# Substitutions in a nanobody against a clostridial S4 domain

A surface made of short strands and glycine-containing loops poses a chemical problem: much of what it offers is backbone, with small nonpolar patches set among charged side chains. A binder must cover those patches without leaving polar groups stranded. Here the surface belongs to an RNA-binding S4 domain-containing protein from Clostridia, and the binder is a nanobody. All structures and binding effects described are computed, not measured.

Target sequence: MTHEVSVRPPFIRLDALLKLCNLVQSGGEAKTLIQEGQVCLNGAICTERSKKIREGDVVILGDELIRVSFHEAE

Starting nanobody: QVQLQESGGGLVQAGGSLRLSCVASGRITSNIIMVWFRQAPGKERKFVAAIRSSSTDYAESVKGRFTISRDNAKNTVHLQMNSLKPEDTAVYYCHSYNTRTRAQYWGKGTQVTVSS

Numbering runs sequentially along each chain rather than following an antibody scheme. Target residues are labelled as such, and all others are the nanobody's. Each mutant is built from, and compared with, the best design so far.

## Y58E/Y97V

Tyr58 in CDR2 hydrogen-bonds through its backbone to target Arg67, while Tyr97 in CDR3 rests against target Cys40 and Ile60. The mutant is far inferior by the score and has no reliable binding pose. Valine may be too short to cover that nonpolar patch, but Glu58 could share the blame.

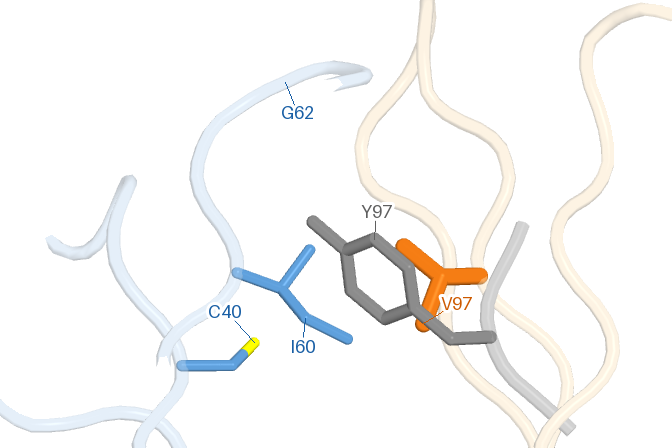
Y97V beside target Cys40, Ile60 and Gly62, with the old side chain gray, the new one orange and target residues blue. Each close-up shows one of several predicted models, with close polar atoms joined by dashes; a bond that most other predictions lack is treated as absent in the text.

## R52L/T99L/R102K

Arg52 in CDR2 forms a salt bridge and a hydrogen bond with target Asp63. In CDR3, Thr99 touches target Gly62 and Asp63, and Arg102 hydrogen-bonds to target Gln38. The predicted effect is strongly negative, and the placement becomes uncertain. Leucine cannot pair with a carboxylate, though that is only one possible cause among three changes.

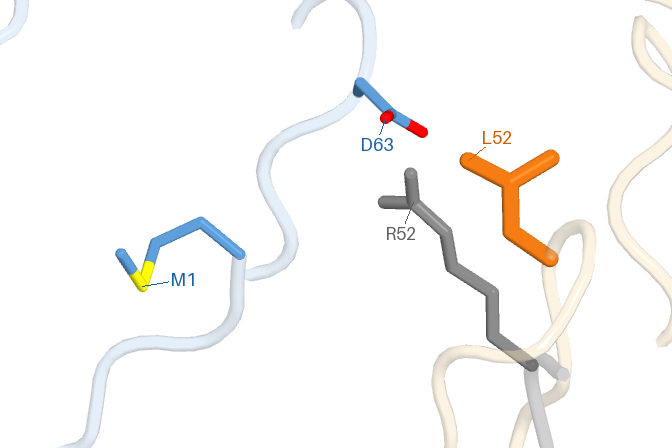
R52L near target Met1 and Asp63.

## R52Q/D57Y/Y58H

These substitutions replace three CDR2 residues: Arg52, paired with target Asp63; Asp57, hydrogen-bonded to target Thr2; and Tyr58, next to target Arg67. By the score, the result is much inferior. Without a dependable pose, the contacts cannot explain why.

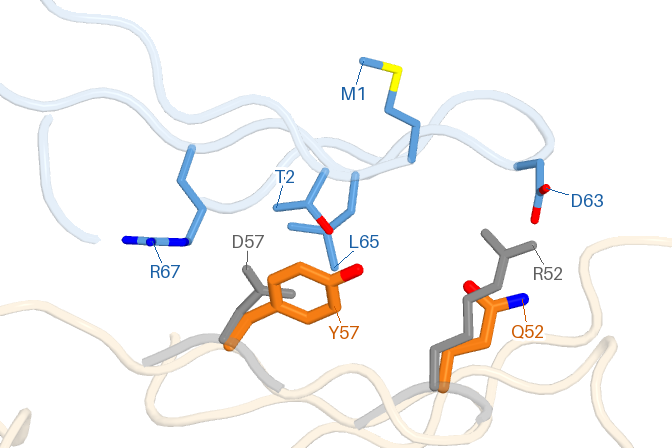
D57Y/R52Q overlaid on the earlier pose, with target Met1, Thr2, Asp63, Leu65 and Arg67.

## A59T/T99A

Ala59 in CDR2 only grazes target Arg67, and Thr99 lies against target Gly62 and Asp63. The predicted effect is neutral. Thr59 stays peripheral, Ala99 retains contact with target Asp63, and nearby salt bridges rearrange. A methyl group apparently suffices at 99.

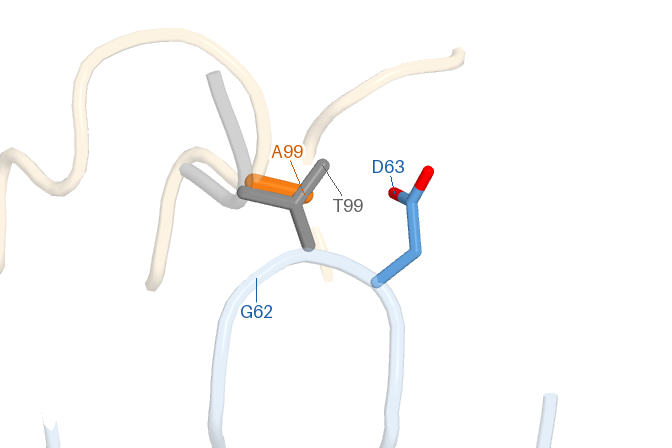
T99A beside target Gly62 and Asp63.

## T99V

Valine replaces the hydroxyl of Thr99 with a methyl, next to target Gly62 and Asp63. The score is essentially unchanged. Val99 still touches target Asp63, while Asp57 trades its hydrogen bond to target Thr2 for a salt bridge with target Arg67. The hydroxyl seems dispensable.

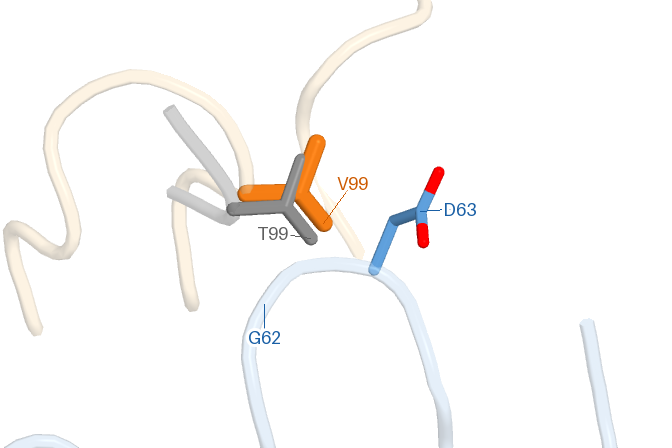
T99V beside target Gly62 and Asp63.

## S53A/S54G

Neither of these CDR2 serines makes lasting contact with the target. The mutant scores about level with the starting design. Its new residues also stay clear of the interface, which probably explains the indifference.

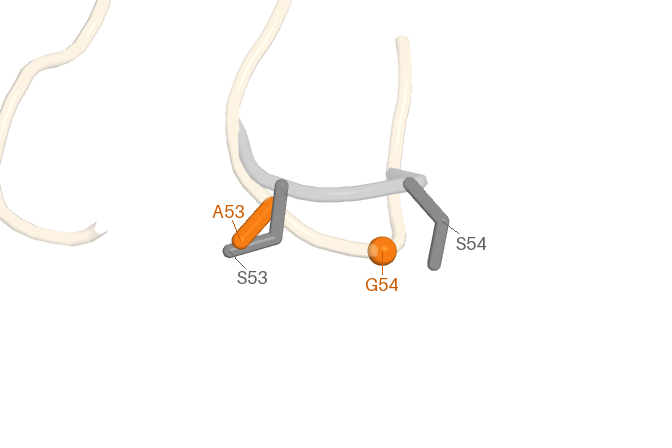
S53A/S54G, with no target residue close enough to draw.

## Y58L/T99V

Tyr58 has its backbone bond to target Arg67, and Thr99 meets target Gly62 and Asp63. The predicted effect is negligible. Leu58 only brushes target Arg67, which Asp57 now engages, and Val99 touches target Asp63. The ring at 58 appears unnecessary.

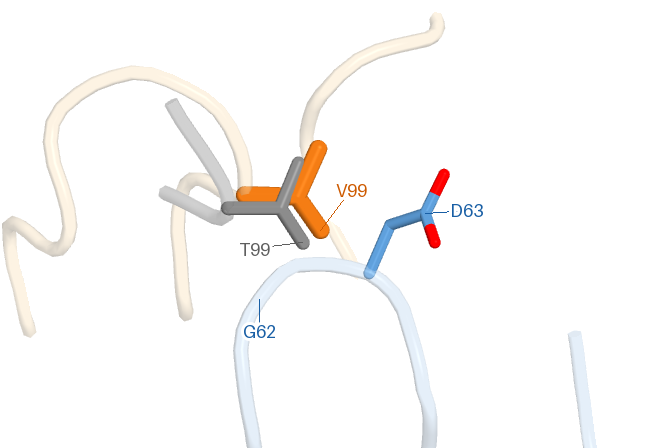
T99V near target Gly62 and Asp63.

## Y97K

Lysine replaces the ring that covers target Cys40 and Ile60. This single substitution has a large negative predicted effect and leaves no trustworthy pose. A flexible, charged chain is probably a poor cover for this nonpolar patch.

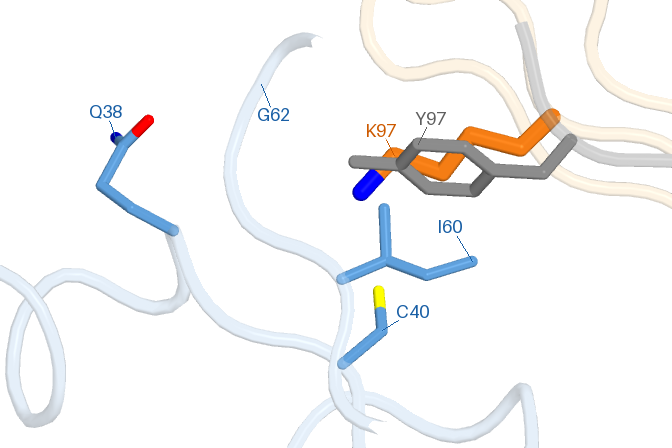
Y97K with target Gln38, Cys40, Ile60 and Gly62.

## R52N/H95Y/R102K

Arg52 pairs with target Asp63, His95 in CDR3 lies on target Gly43, and Arg102 bonds to target Gln38. The score hardly moves. Tyr95 keeps the glycine contact, Asn52 and Lys102 make only glancing contacts, and Asp57 pairs with target Arg67. The salt bridge at 52 can thus be lost in this combination, although compensation is possible.

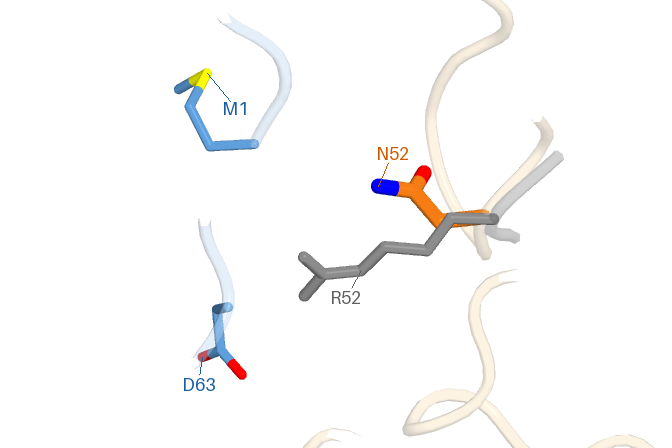
R52N near target Met1 and Asp63.

## I33Y

Ile33 in CDR1 leans on target Ile60. The mutant is superior by the score and becomes the best design so far. Tyr33 packs against target Leu65 and hydrogen-bonds to the backbone of target Met1 and Asp63, while Asp57 shifts its polar bonding from target Thr2 to target Arg67. Tyrosine likely suits this spot because its ring covers nonpolar surface and its hydroxyl reaches exposed backbone.

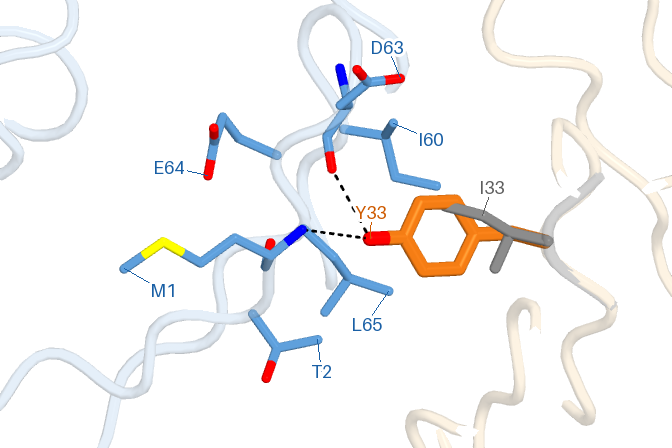
I33Y among target Met1, Thr2, Ile60, Asp63, Glu64 and Leu65.

## R102N

In the Tyr33 design, Arg102 lies along target Gln38. The predicted effect of asparagine is negative. Asn102 only skims target Gly37 and Gln38, suggesting that it lacks the reach this position needs.

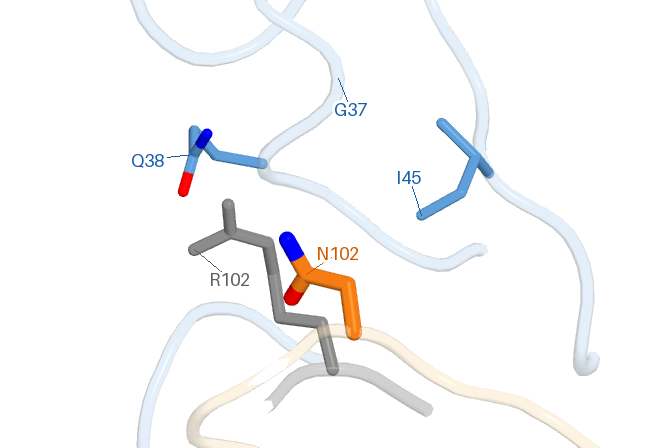
R102N near target Gly37, Gln38 and Ile45.

## Y33R/Y97W

Tyr33 contacts target Leu65 and the backbone of target Met1 and Asp63, while Tyr97 covers target Cys40 and Ile60. The mutant is far inferior by the score, with no convincing pose. Arginine may fit poorly or tryptophan may be too bulky; the two cannot be separated.

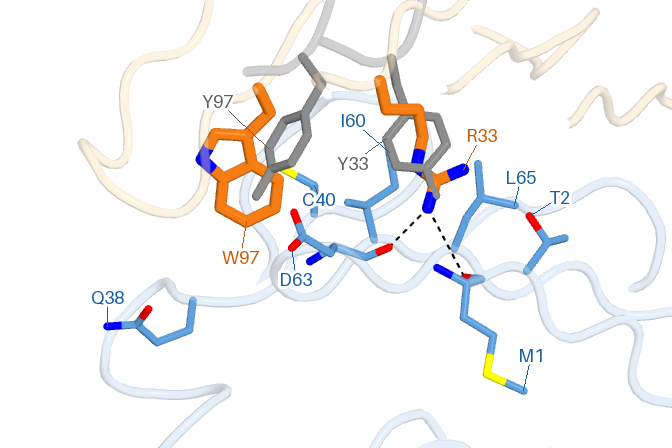
Y33R/Y97W with target Met1, Thr2, Gln38, Cys40, Ile60, Asp63 and Leu65.

## T99V with Tyr33 present

Thr99 now hydrogen-bonds to target Asp63, besides touching it and target Gly62. No appreciable effect is predicted. Val99 keeps both packing contacts without the bond, so that bond seems to add little. Threonine stays.

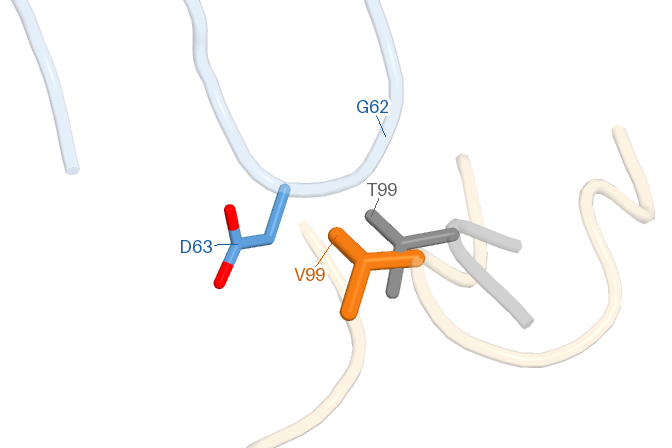
T99V against target Gly62 and Asp63.

## Q104M

Gln104 in CDR3 sits loosely over target Cys40, Gly43, Ala44 and Ile45. The predicted effect is positive, and the substitution is carried forward. Met104 settles onto target Gly43, Ala44 and Ile45. Its flexible, nonpolar chain probably matches this loop better than an amide does.

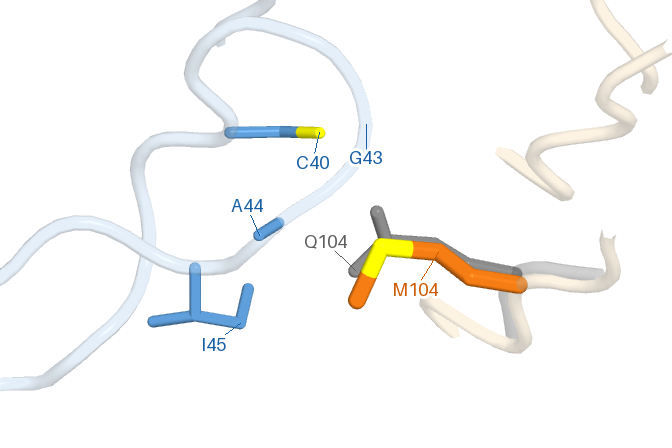
Q104M over target Cys40, Gly43, Ala44 and Ile45.

## R52K/N98H

Arg52 touches and ion-pairs with target Asp63, whereas Asn98 in CDR3 has no stable target contact. This mutant is superior by the score, and both substitutions are kept. Lys52 preserves the salt bridge, His98 remains off the interface, and Tyr33 gains packing against target Asp63. That closer fit may help, but neither substitution can be credited alone.

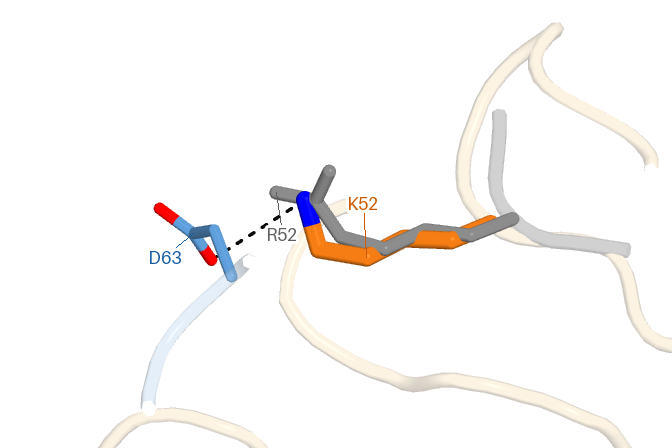
R52K beside target Asp63.

## T56K/T99G/M104I

Thr56 in CDR2 grazes target Thr2, Thr99 contacts target Gly62 and Asp63, and Met104 covers target Gly43, Ala44 and Ile45. The predicted effect is sharply negative. Ile104 keeps those contacts, but Lys56 and Gly99 make no lasting ones, and Tyr33 loses target Ile60 and its bond to target Asp63. Glycine may loosen CDR3, although it is not tested alone.

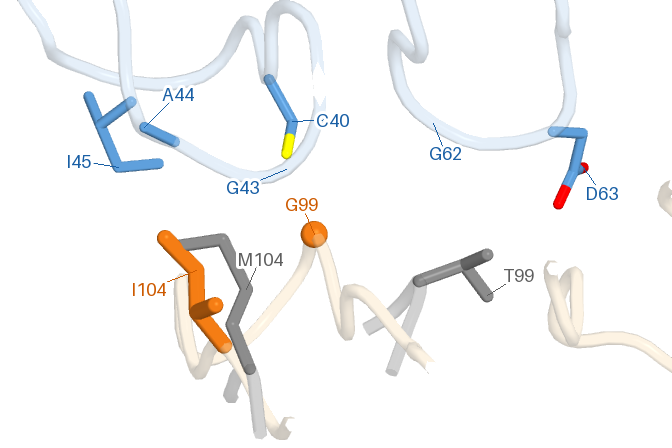
M104I/T99G with target Cys40, Gly43, Ala44, Ile45, Gly62 and Asp63.

## Y33I/M104N

Tyr33 engages target Ile60, Asp63 and Leu65, while Met104 spans target Gly43 to Ile45. By the score, the mutant is greatly inferior. Ile33 reaches only target Ile60, Asn104 only target Gly43, and Lys52 loses its salt bridge. Both shorter side chains leave surface uncovered, a likely cause.

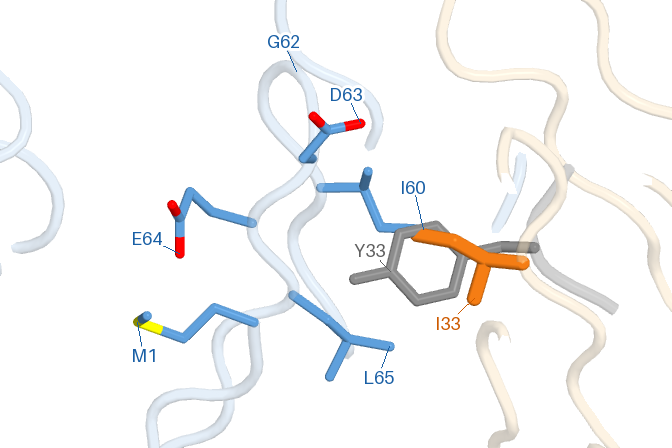
Y33I with target Met1, Ile60, Gly62, Asp63, Glu64 and Leu65.

## Y58R/Y97H/T99V

Tyr58 bonds through its backbone to target Arg67, Tyr97 covers target Cys40 and Ile60, and Thr99 meets target Gly62 and Asp63. The predicted effect is positive, making this the best design so far. Arg58 keeps the backbone bond, and His97 and Val99 maintain packing. Glu60 gains a salt bridge with target Arg67 and Tyr33 bonds to the backbone of target Met1, though Met104 loses target Ile45. These small adjustments may add up, but no single substitution is isolated.

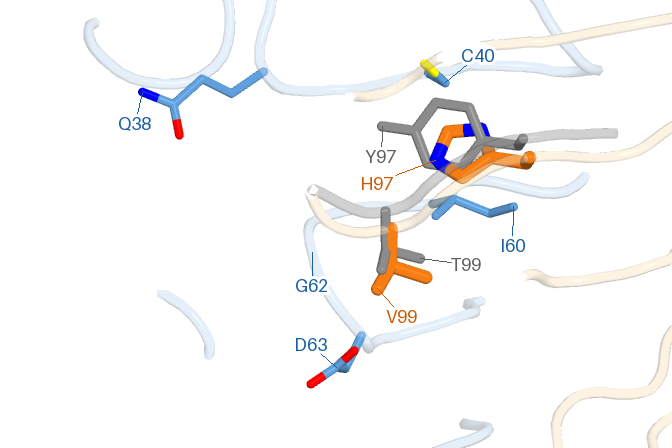
Y97H/T99V with target Gln38, Cys40, Ile60, Gly62 and Asp63.

## Y33Q/T56S/H95V

Tyr33 contacts target Met1, Ile60, Asp63 and Leu65, Thr56 brushes target Thr2, and His95 lies on target Gly43. The mutant proves far inferior by the score, and its pose is unresolved. Removing two interface rings is a plausible cause, with their shares unknown.

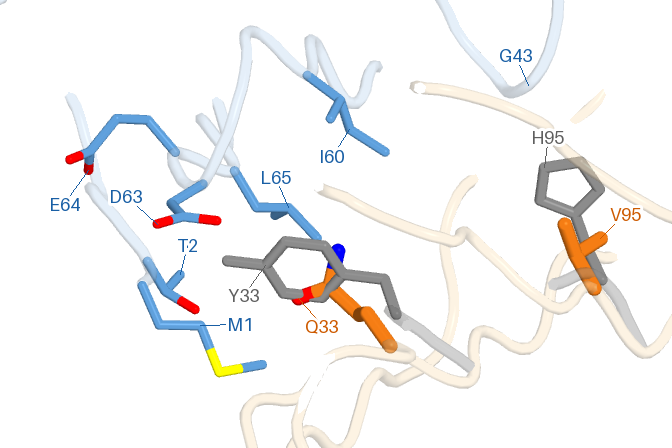
Y33Q/H95V with target Met1, Thr2, Gly43, Ile60, Asp63, Glu64 and Leu65.

## The resulting design

The best design overall carries I33Y/R52K/Y58R/Y97H/N98H/T99V/Q104M. It is far superior to the start by the score, and its interface is predicted with confidence.

Its sequence: QVQLQESGGGLVQAGGSLRLSCVASGRITSNIYMVWFRQAPGKERKFVAAIKSSSTDRAESVKGRFTISRDNAKNTVHLQMNSLKPEDTAVYYCHSHHVRTRAMYWGKGTQVTVSS

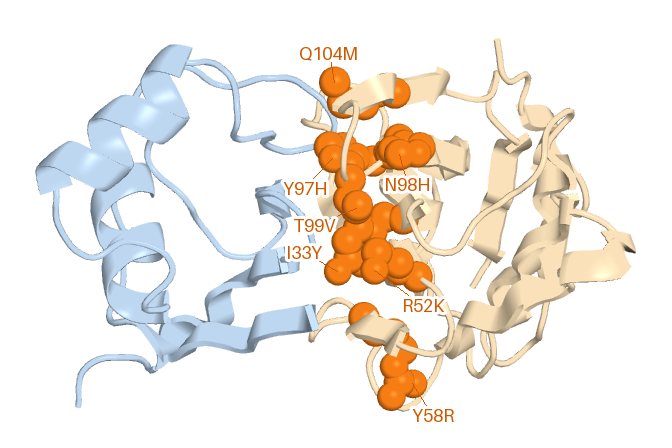
The final complex, with the target pale blue, the nanobody pale orange and side chains that differ from the start as orange spheres.

## What the predictions favor at this site

The clearest preferences are tyrosine at 33, combining nonpolar packing with bonds to the target's backbone, and methionine at 104, over the loop around target Gly43. Position 97 appears to need a moderate-sized ring, tyrosine or histidine, against target Cys40 and Ile60. The models also favor a long side chain such as arginine at 102 and accept alanine, threonine or valine at 99.

Lysine at 52 pairs with target Asp63, though that charge is not always required, and Asp57 and Glu60 meet target Arg67. Framework residues, never varied here, complete the modelled interface: Phe37 and Phe47 pack against target Val58, Phe47 bonds backbone to backbone with target Gly56, and Trp106 joins His95 on target Gly43.

The predictions argue against lysine at 97 and asparagine at 102. Less certainly, since the evidence comes from combined substitutions, they discourage giving up Tyr33, placing glycine at 99 or putting a short polar residue at 104.